The target is a carrier domain-containing protein from Bacteroidota, and the sequence used here may be just one domain of it. Its binding site combines short stretches of helix with the loops around them.

Target sequence: MDILNLIYESIDEINLDLESGKQIEKREDAILFGANSNLDSMGLVNLITIVEQKIEDITGEFISIADERAMSMEYNPFSDVSSLKKHVEMLLDENKN

The binder is a nanobody (VHH) that starts from this sequence: QVQLQESGGGLVQPGGSLRLSCAASGSISRDFMMGWYRQPPGKQREWVATILGEVYTIYADSVKGRFAISRDNAKNTVYLQMNDLKPEDTAVYYCNADVGGYWSWGQGTQVTVSS

The two are predicted to dock like this:
Amino acid sequence: MDILNLIYESIDEINLDLESGKQIEKREDAILFGANSNLDSMGLVNLITIVEQKIEDITGEFISIADERAMSMEYNPFSDVSSLKKHVEMLLDENKN
Amino acid sequence: QVQLQESGGGLVQPGGSLRLSCAASGSISRDFMMGWYRQPPGKQREWVATILGEVYTIYADSVKGRFAISRDNAKNTVYLQMNDLKPEDTAVYYCNADVGGYWSWGQGTQVTVSS
């Protein structure tokens, strides 16, 4: 499973509803949440939901990525694409066991 | 830049209620992710609840149905209403906010549920 491409496909879906000047860039350092992001709180929730749906479509198992573990990290895993990718990779590795 | 101050902690009997407040100083965006955490005696800090904007709330299983997080953007304040308190809820409670991709933490307020 290519997690980075899965995240980029999720961004494509979010971008369908955004104006061209406010679309999220498909880059590892793209900001997803925070002062410099074009996403508001609901936009971030929608992105997370789409990512969860795509993972379930591929694996057949639902894995929540906005869970107690994500909320216990010192760094916000939802701040940029790279951080989100690493968080999802960690969750999928643990779920294989 | 953003400073967080908790208040409302105290001593309460089991079954009682408390409402914690977390006032933020400085400019707070309407879109800050804010939350509550707690550190029980001798244990690691654990997540309690998170609010995104004013309406999207997420709770730890141990507090779901008993605690309610809310936010008043006009006062730059987040609240934690704690009901049906149990001795296991005894902890120092911290609020936090996501500021620029990093968590900013308050000083903490002690909640003690007497046994």
């Amino acid at each position: 499973m290519d997690i980075l491409n899965l995240i980029y496909e999720s961004i494509d879906e979010i971008n369908l509803d955004l104006e061209s000047g406010k679309q999220i860039e498909k880059r590892e350092d793209a900001i997803l949440f925070g002062a410099n992001s074009n996403l508001d709180s609901m936009g971030l929730v929608n992105l997370i939901t789409i990512v969860e749906q795509k993972i379930e479509d591929i694996t057949g198992e639902f894995i929540s990525i906005a869970d107690e573990r994500a909320m216990s990290m010192e760094y916000n895993p939802f701040s940029d694409v790279s951080s989100l990718k690493k968080h999802v990779e960690m969750l999928l590795d643990e779920n294989k066991n | 830049q953003v400073q967080l101050q908790e208040s409302g902690g105290g001593l309460v009997q089991p079954g009682g209620s408390l409402r914690l407040s977390c006032a933020a100083s400085g400019s707070i965006s309407r879109d800050f992710m804010m939350g509550w955490y707690r550190q029980p005696p001798g244990k690691q800090r654990e997540w309690v609840a998170t609010i995104l904007g004013e309406v999207y709330t997420i709770y730890a299983d141990s507090v779901k149905g008993r605690f309610a997080i809310s936010r008043d953007n006009a006062k730059n304040t987040v609240y934690l209403q704690m009901n049906d308190l149990k001795p296991e809820d005894t902890a120092v409670y911290y609020c936090n906010a996501d500021v620029g991709g990093y968590w900013s933490w308050g000083q903490g307020t002690q909640v003690t549920v007497s046994s």

Numbering runs sequentially along each chain, without an antibody numbering scheme. All structures here are modeled, so read every effect on binding as a prediction rather than a measurement.

At the outset, the binder's CDR1 meets target D40 and S41 through D31, while L52 and Y56 of CDR2 rest on target V45. Framework residues Y37 and W47 cover target M71, and CDR3 lies along the target loop from M73 to N76. Each variant is made from, and compared with, the best design so far, called the working design.

Binder D98, in CDR3, hydrogen-bonds to target N76. Should the D98G variant be considered a downgrade from the starting design?

Prediction: No, essentially a lateral move. The variant cannot be placed on the target with confidence, so its contacts are unknown. Glycine has no side chain to make that bond, but the tie says little about the bond's worth. The working design keeps D98.

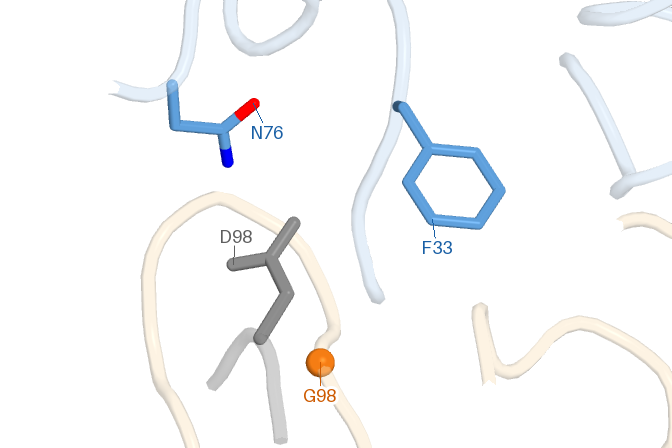
The D98G swap near target F33 and N76, with the old side chain gray, the new one orange and target residues blue, as in all the close-ups. Throughout, dashed lines are the polar contacts of just the one model drawn; the description keeps to bonds found in a majority of the models.

Binder F32 in CDR1 grazes target F33, and I58 in CDR2 grazes target A66 and M71. Do F32N and I58L together weaken or strengthen predicted binding?

Prediction: They strengthen it. Both new side chains make the same faint contacts as the old ones, which leaves the gain unexplained and neither swap with individual credit. Both enter the working design.

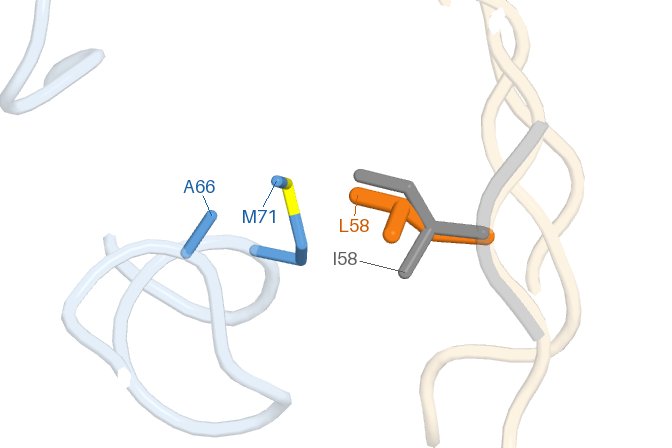
The I58L swap beside target A66 and M71.

In CDR3, G101 makes a backbone-to-backbone hydrogen bond with target N76. Binder W103 bonds to the backbone of target M73 and leans on E74 and N76. Are G101K and W103Y expected to make the binder stickier?

Prediction: Yes, stickier. K101 keeps the backbone bond, lies against target Y75 and S79, forms a salt bridge with D80 and hydrogen-bonds to S83. Y103 gives up the M73 bond but covers target E74, Y75 and N76, while binder D98 stops packing against N76. Lysine's reach and charge plausibly help, though this variant cannot separate the swaps. Both are carried forward.

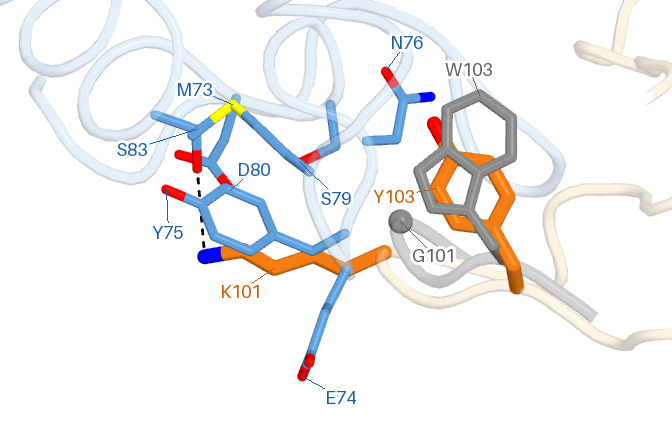
W103Y and G101K along target M73 to N76, with S79, D80 and S83.

Binder L52, in CDR2, now rests against target L44. Is L52T a step down from the working design?

Prediction: No, it is about level. The smaller threonine contacts target F33 and S41 instead, and binder Y56 picks up target S41 and M42. These contacts may offset the lost hydrophobic pairing of two leucines. L52 stays.

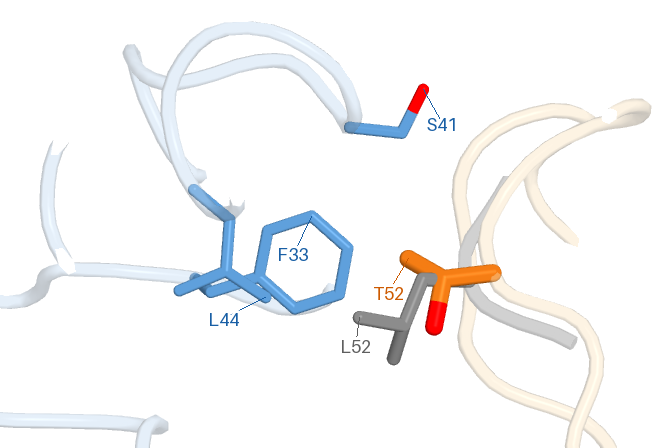
The L52T swap among target F33, S41 and L44.

Binder Y103 lies across target E74, Y75 and N76. Does Y103F weaken or strengthen modeled binding?

Prediction: It weakens it. Phenylalanine touches the same residues, so the contacts do not account for the loss. The missing hydroxyl may suit this polar loop, although no specific hydrogen bond shows that. Tyrosine is retained.

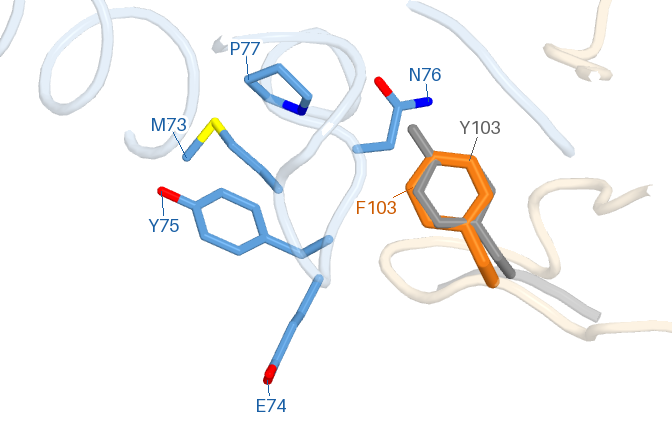
The Y103F swap against the target loop from M73 to P77.

Binder S29 in CDR1 has no steady partner, while in CDR2, Y56 sits on target V45 and L58 on target A66. Would S29G, Y56T and L58T together make a stickier binder?

Prediction: No, a far less sticky one, with no reliable bound arrangement. Putting small, polar threonines opposite valine and alanine probably strips away hydrophobic cover, and glycine may loosen CDR1. The blame cannot be divided, and all three swaps are dropped.

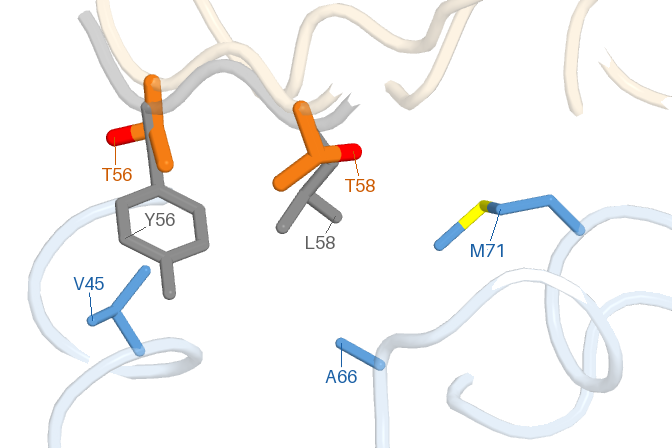
Y56T and L58T near target V45, A66 and M71.

Return to binder Y103 and its contacts with target E74, Y75 and N76. Should Y103E count as a downgrade?

Prediction: Yes, a large one, and the complex can no longer be modeled confidently. Glutamate removes the ring and would put a negative charge near target E74. Together with Y103F, this suggests that the position favors an uncharged ring with a polar tip. Y103 remains.

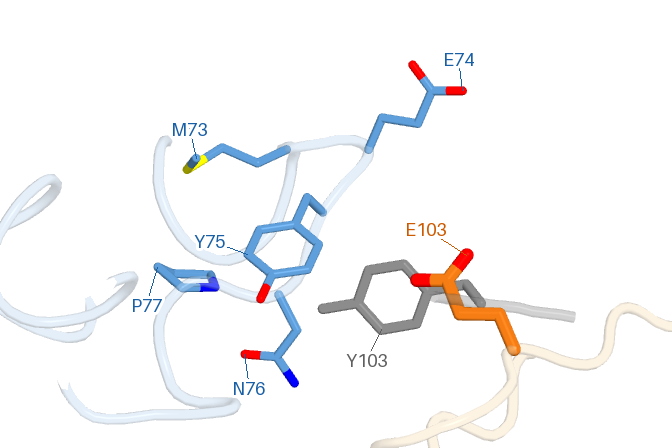
The Y103E swap beside target M73 to P77.

Binder S29 still makes no lasting contact with the target. Does S29K weaken or strengthen computed binding?

Prediction: It strengthens it. K29 only brushes target A35. Elsewhere, binder D31 comes close to the like-charged target D40, and binder M33 loses target M71, so the contacts offer little explanation. A general attraction between lysine and this acidic target is one possibility. K29 joins the working design.

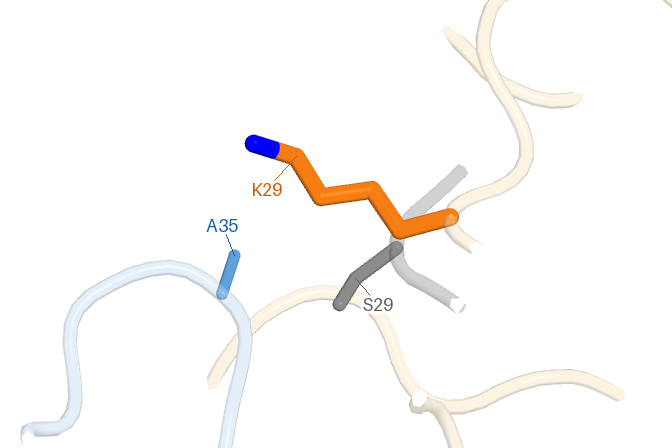
The S29K swap near target A35.

Binder N32, in CDR1, makes only glancing contact with target F33. Is the N32I variant expected to be stickier?

Prediction: No, much less sticky. Isoleucine touches F33 just as lightly, and neighboring binder M33 loses its packing on target N76. That seems a small change for so large a drop. Perhaps asparagine supports a CDR1 shape that a branched, hydrophobic residue disturbs. N32 is kept.

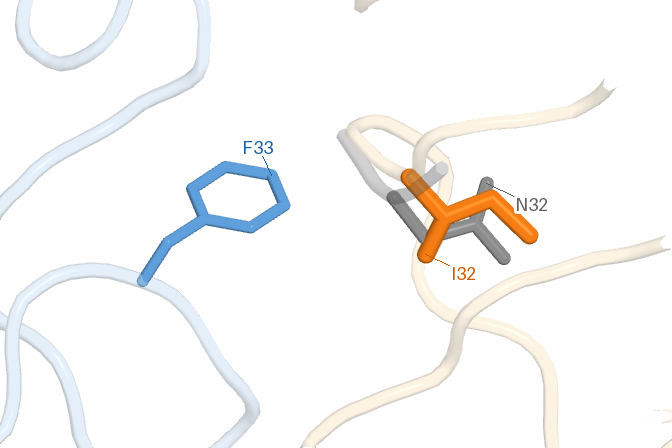
The N32I swap next to target F33.

Binder K101 lies on target Y75 and S79, pairs with D80, and hydrogen-bonds to S83 and the N76 backbone. Is the reversal K101G a downgrade?

Prediction: Yes, a severe one. At this position only the backbone bond survives, and binder D98's renewed packing on target N76 does not compensate. With the swap now isolated, the lysine side chain appears to contribute substantially, probably through both packing and polar contacts. It stays.

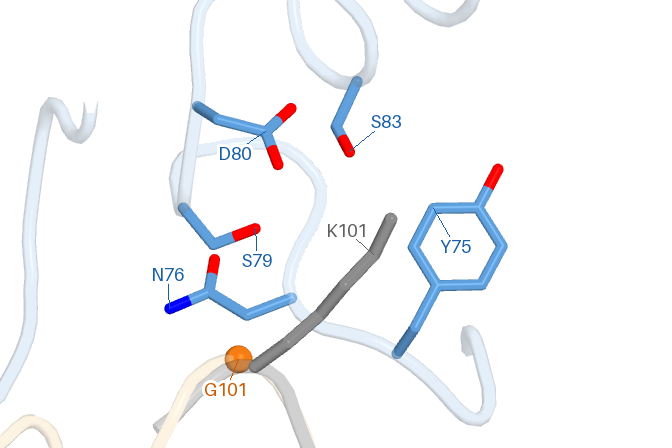
The K101G swap with target Y75, N76, S79, D80 and S83.

Take the same K101, reaching past target Y75 and S79 to D80 and S83. Does K101Y weaken or strengthen predicted binding?

Prediction: It weakens it, though less drastically than glycine. Tyrosine keeps the Y75 packing and the N76 backbone bond but loses S79, D80 and S83. Bulk seems to supply part of lysine's benefit, with a flexible, charged tip supplying the rest. The working design is unchanged.

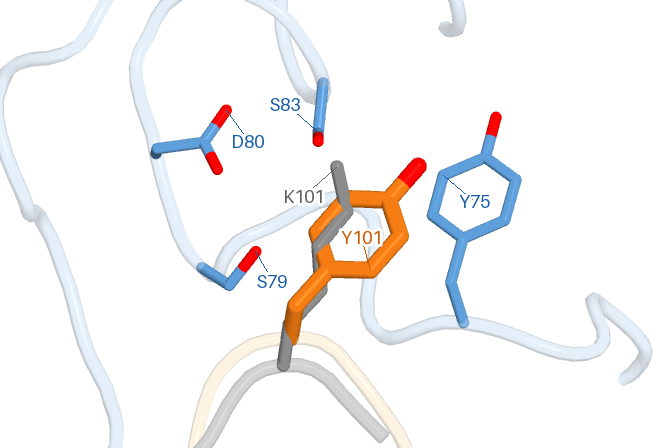
The K101Y swap with target Y75, S79, D80 and S83.

Binder L52 currently contacts target F33, S41 and L44. In CDR3, D98 skims target F33, G34 and N76, and Y102 rests on target Y75. Do L52H, D98N and Y102L make the modeled binder stickier?

Prediction: No, far less sticky, and no trustworthy pose emerges. Histidine may sit poorly in a largely hydrophobic patch, leucine gives up ring-to-ring contact, and asparagine removes a charge. Any of these could be responsible, and none is adopted.

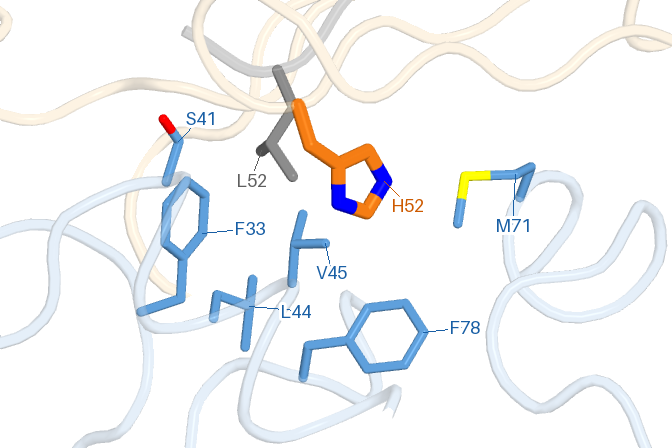
The L52H swap among target F33, S41, L44, V45, M71 and F78.

Binder L58 sits at the edge of contact with target A66 and M71. Would L58R be a step down from the working design?

Prediction: Yes, a long step down. Arginine merely grazes target S64 and A66 and finds no salt bridge. Binder M33 shifts from target N76 to M71 and F78, and binder L52 gains target V45. An unpartnered charge beside a nonpolar patch may be the cost, so a positive residue does not help everywhere on this acidic target. L58 is retained.

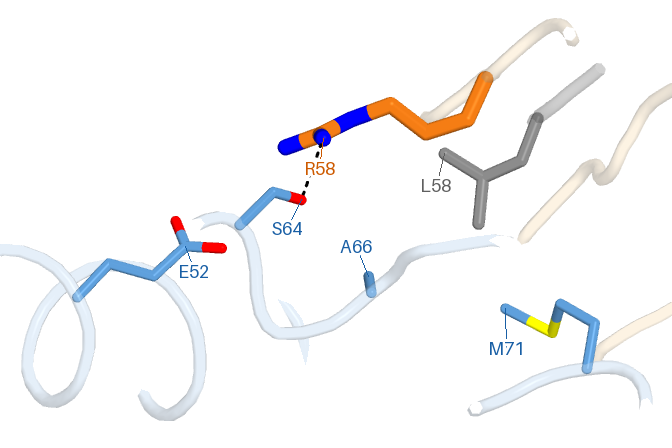
The L58R swap near target E52, S64, A66 and M71.

Binder Y56, in CDR2, leans on target V45. Does Y56W weaken or strengthen expected binding?

Prediction: It strengthens it. Tryptophan spans target V45, I48 and A66, and binder L58 settles onto A66 too. The broader ring likely buries more of this hydrophobic surface. W56 is carried forward.

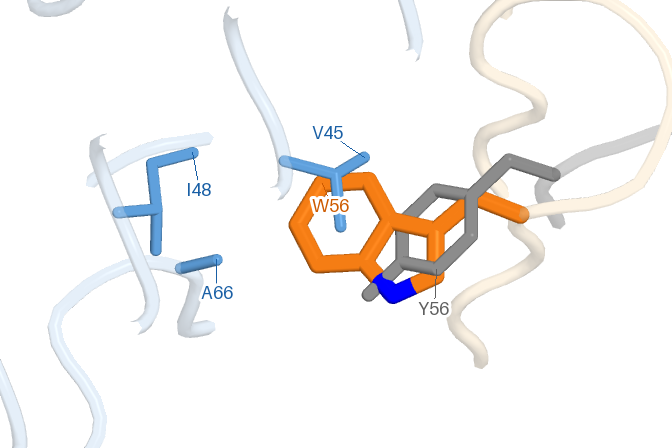
The Y56W swap over target V45, I48 and A66.

Binder D31 hydrogen-bonds to the side chain and backbone of target S41 while pressing close to the like-charged D40. Binder D98 bonds to target N76, and Y102 lies on target Y75. Should D31S, D98N and Y102F make the binder stickier?

Prediction: No, it becomes far less sticky, and its placement is uncertain. Each swap looks mild, but together they alter hydrogen-bonding groups in both CDR1 and CDR3. D98N has now appeared in two large losses, never alone, so it is only a suspect. All three are set aside.

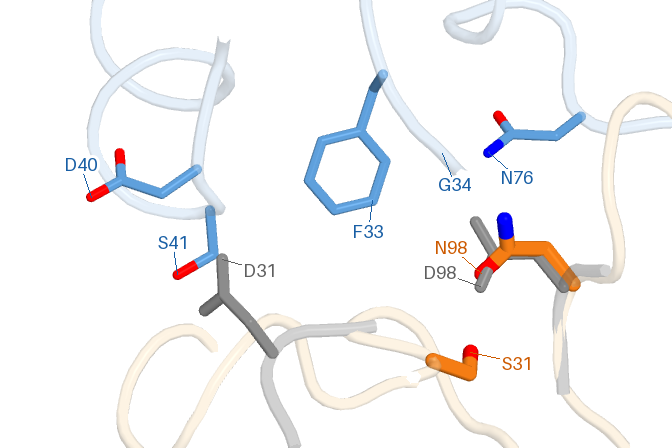
D31S and D98N, with the variant laid onto the earlier design's pose, near target F33, G34, D40, S41 and N76.

In CDR3, G100 lightly touches target A35 and S79, and Y102 packs against target Y75. Is the variant with G100P and Y102R a downgrade?

Prediction: Yes, a major one, with no dependable model of the complex. Proline restricts the backbone and removes its hydrogen-bond donor right beside K101, while arginine replaces an aromatic partner for target Y75. Either could disrupt the loop's fit, and neither is kept.

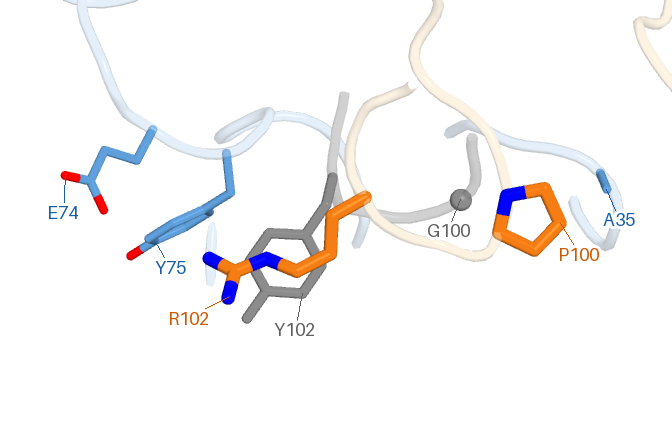
G100P and Y102R near target A35, E74 and Y75.

Binder D31 still bonds to target S41 and crowds the negative D40. Does D31N weaken or strengthen modeled binding?

Prediction: It strengthens it. N31 hydrogen-bonds to the side chain of target S37 and the backbones of S37 and L39. The interface also rearranges: binder N32 gains target A35, binder M33 gains M71, and binder L52 trades S41 and L44 for F78. K101 loses its salt bridge to target D80. Asparagine probably helps by removing the repulsion and, unlike aspartate, donating hydrogen bonds. N31 enters the working design.

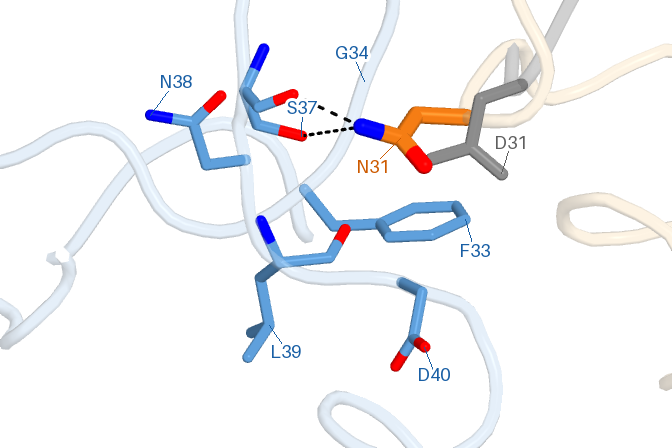
The D31N swap, with the old binder laid onto the new pose, beside target F33, G34 and S37 to D40.

Binder I28 in CDR1 has no steady contact, L52 touches target F33 and F78, and Y102 rests on target Y75. Are I28L, L52F and Y102W expected to make the binder stickier?

Prediction: Yes, stickier. F52 nestles among target F33, L44, M71 and F78, and its backbone hydrogen-bonds to S41. W102 stays on Y75, and L28 remains out of steady contact. Binder N31, M33 and D98 gain packing on target D40, F78 and G34 respectively, while the hydrogen bonds from D98 to target N76 and K101 to target S83 disappear. Better filling of the hydrophobic patch by F52 is an appealing explanation, but no swap is isolated. All three are kept.

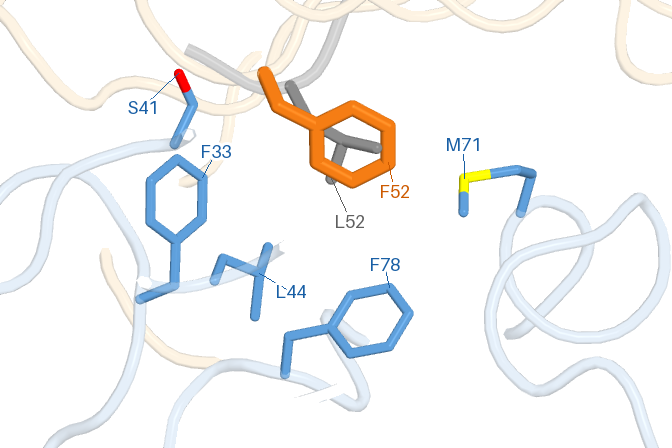
The L52F swap among target F33, S41, L44, M71 and F78.

This last variant is the best overall, with a confidently modeled interface and far better predicted binding than the start. It carries I28L, S29K, D31N, F32N, L52F, Y56W, I58L, G101K, Y102W and W103Y.

Final sequence: QVQLQESGGGLVQPGGSLRLSCAASGSLKRNNMMGWYRQPPGKQREWVATIFGEVWTLYADSVKGRFAISRDNAKNTVYLQMNDLKPEDTAVYYCNADVGKWYSWGQGTQVTVSS

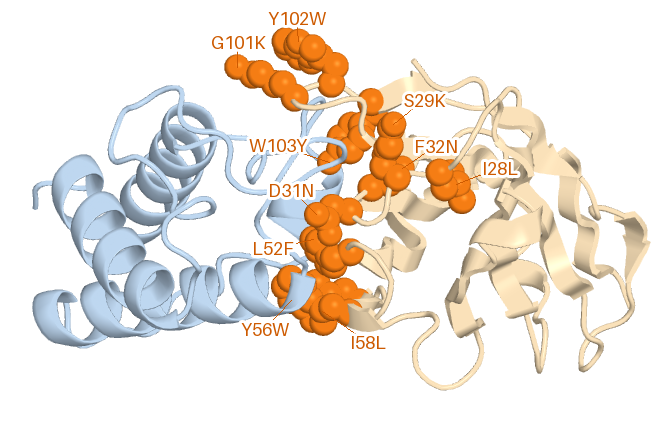
The whole final complex, with the target pale blue, the binder pale orange and side chains that differ from the start as orange spheres.

For this target, the predictions favor broad hydrophobic cover from CDR2. Tryptophan at binder position 56 spans target L44, V45, I48 and A66, with leucine at 58 alongside. Phenylalanine at 52 fits among target F33, L44, M71 and F78, though it was never tried alone. Binder M33, Y37, W47 and T50 surround target M71, but none of them was varied.

The target's loops appear to want more polar partners. In CDR1, the predictions favor lysine at 29, neutral asparagine at 31 near target D40, and asparagine at 32. In CDR3, they favor tyrosine at 103 and lysine at 101, whose backbone bond to target N76 and packing on Y75 persist even after its D80 and S83 links are gone. Every retained design also has an aromatic ring at 102 against target Y75.

The predictions argue against an acid at binder position 31 or 103, arginine at 58, isoleucine at 32, phenylalanine at 103, and glycine or tyrosine at 101. Threonines at 56 and 58, proline at 100 and nonaromatic residues at 102 also call for caution, though they fared badly only in combination with other swaps.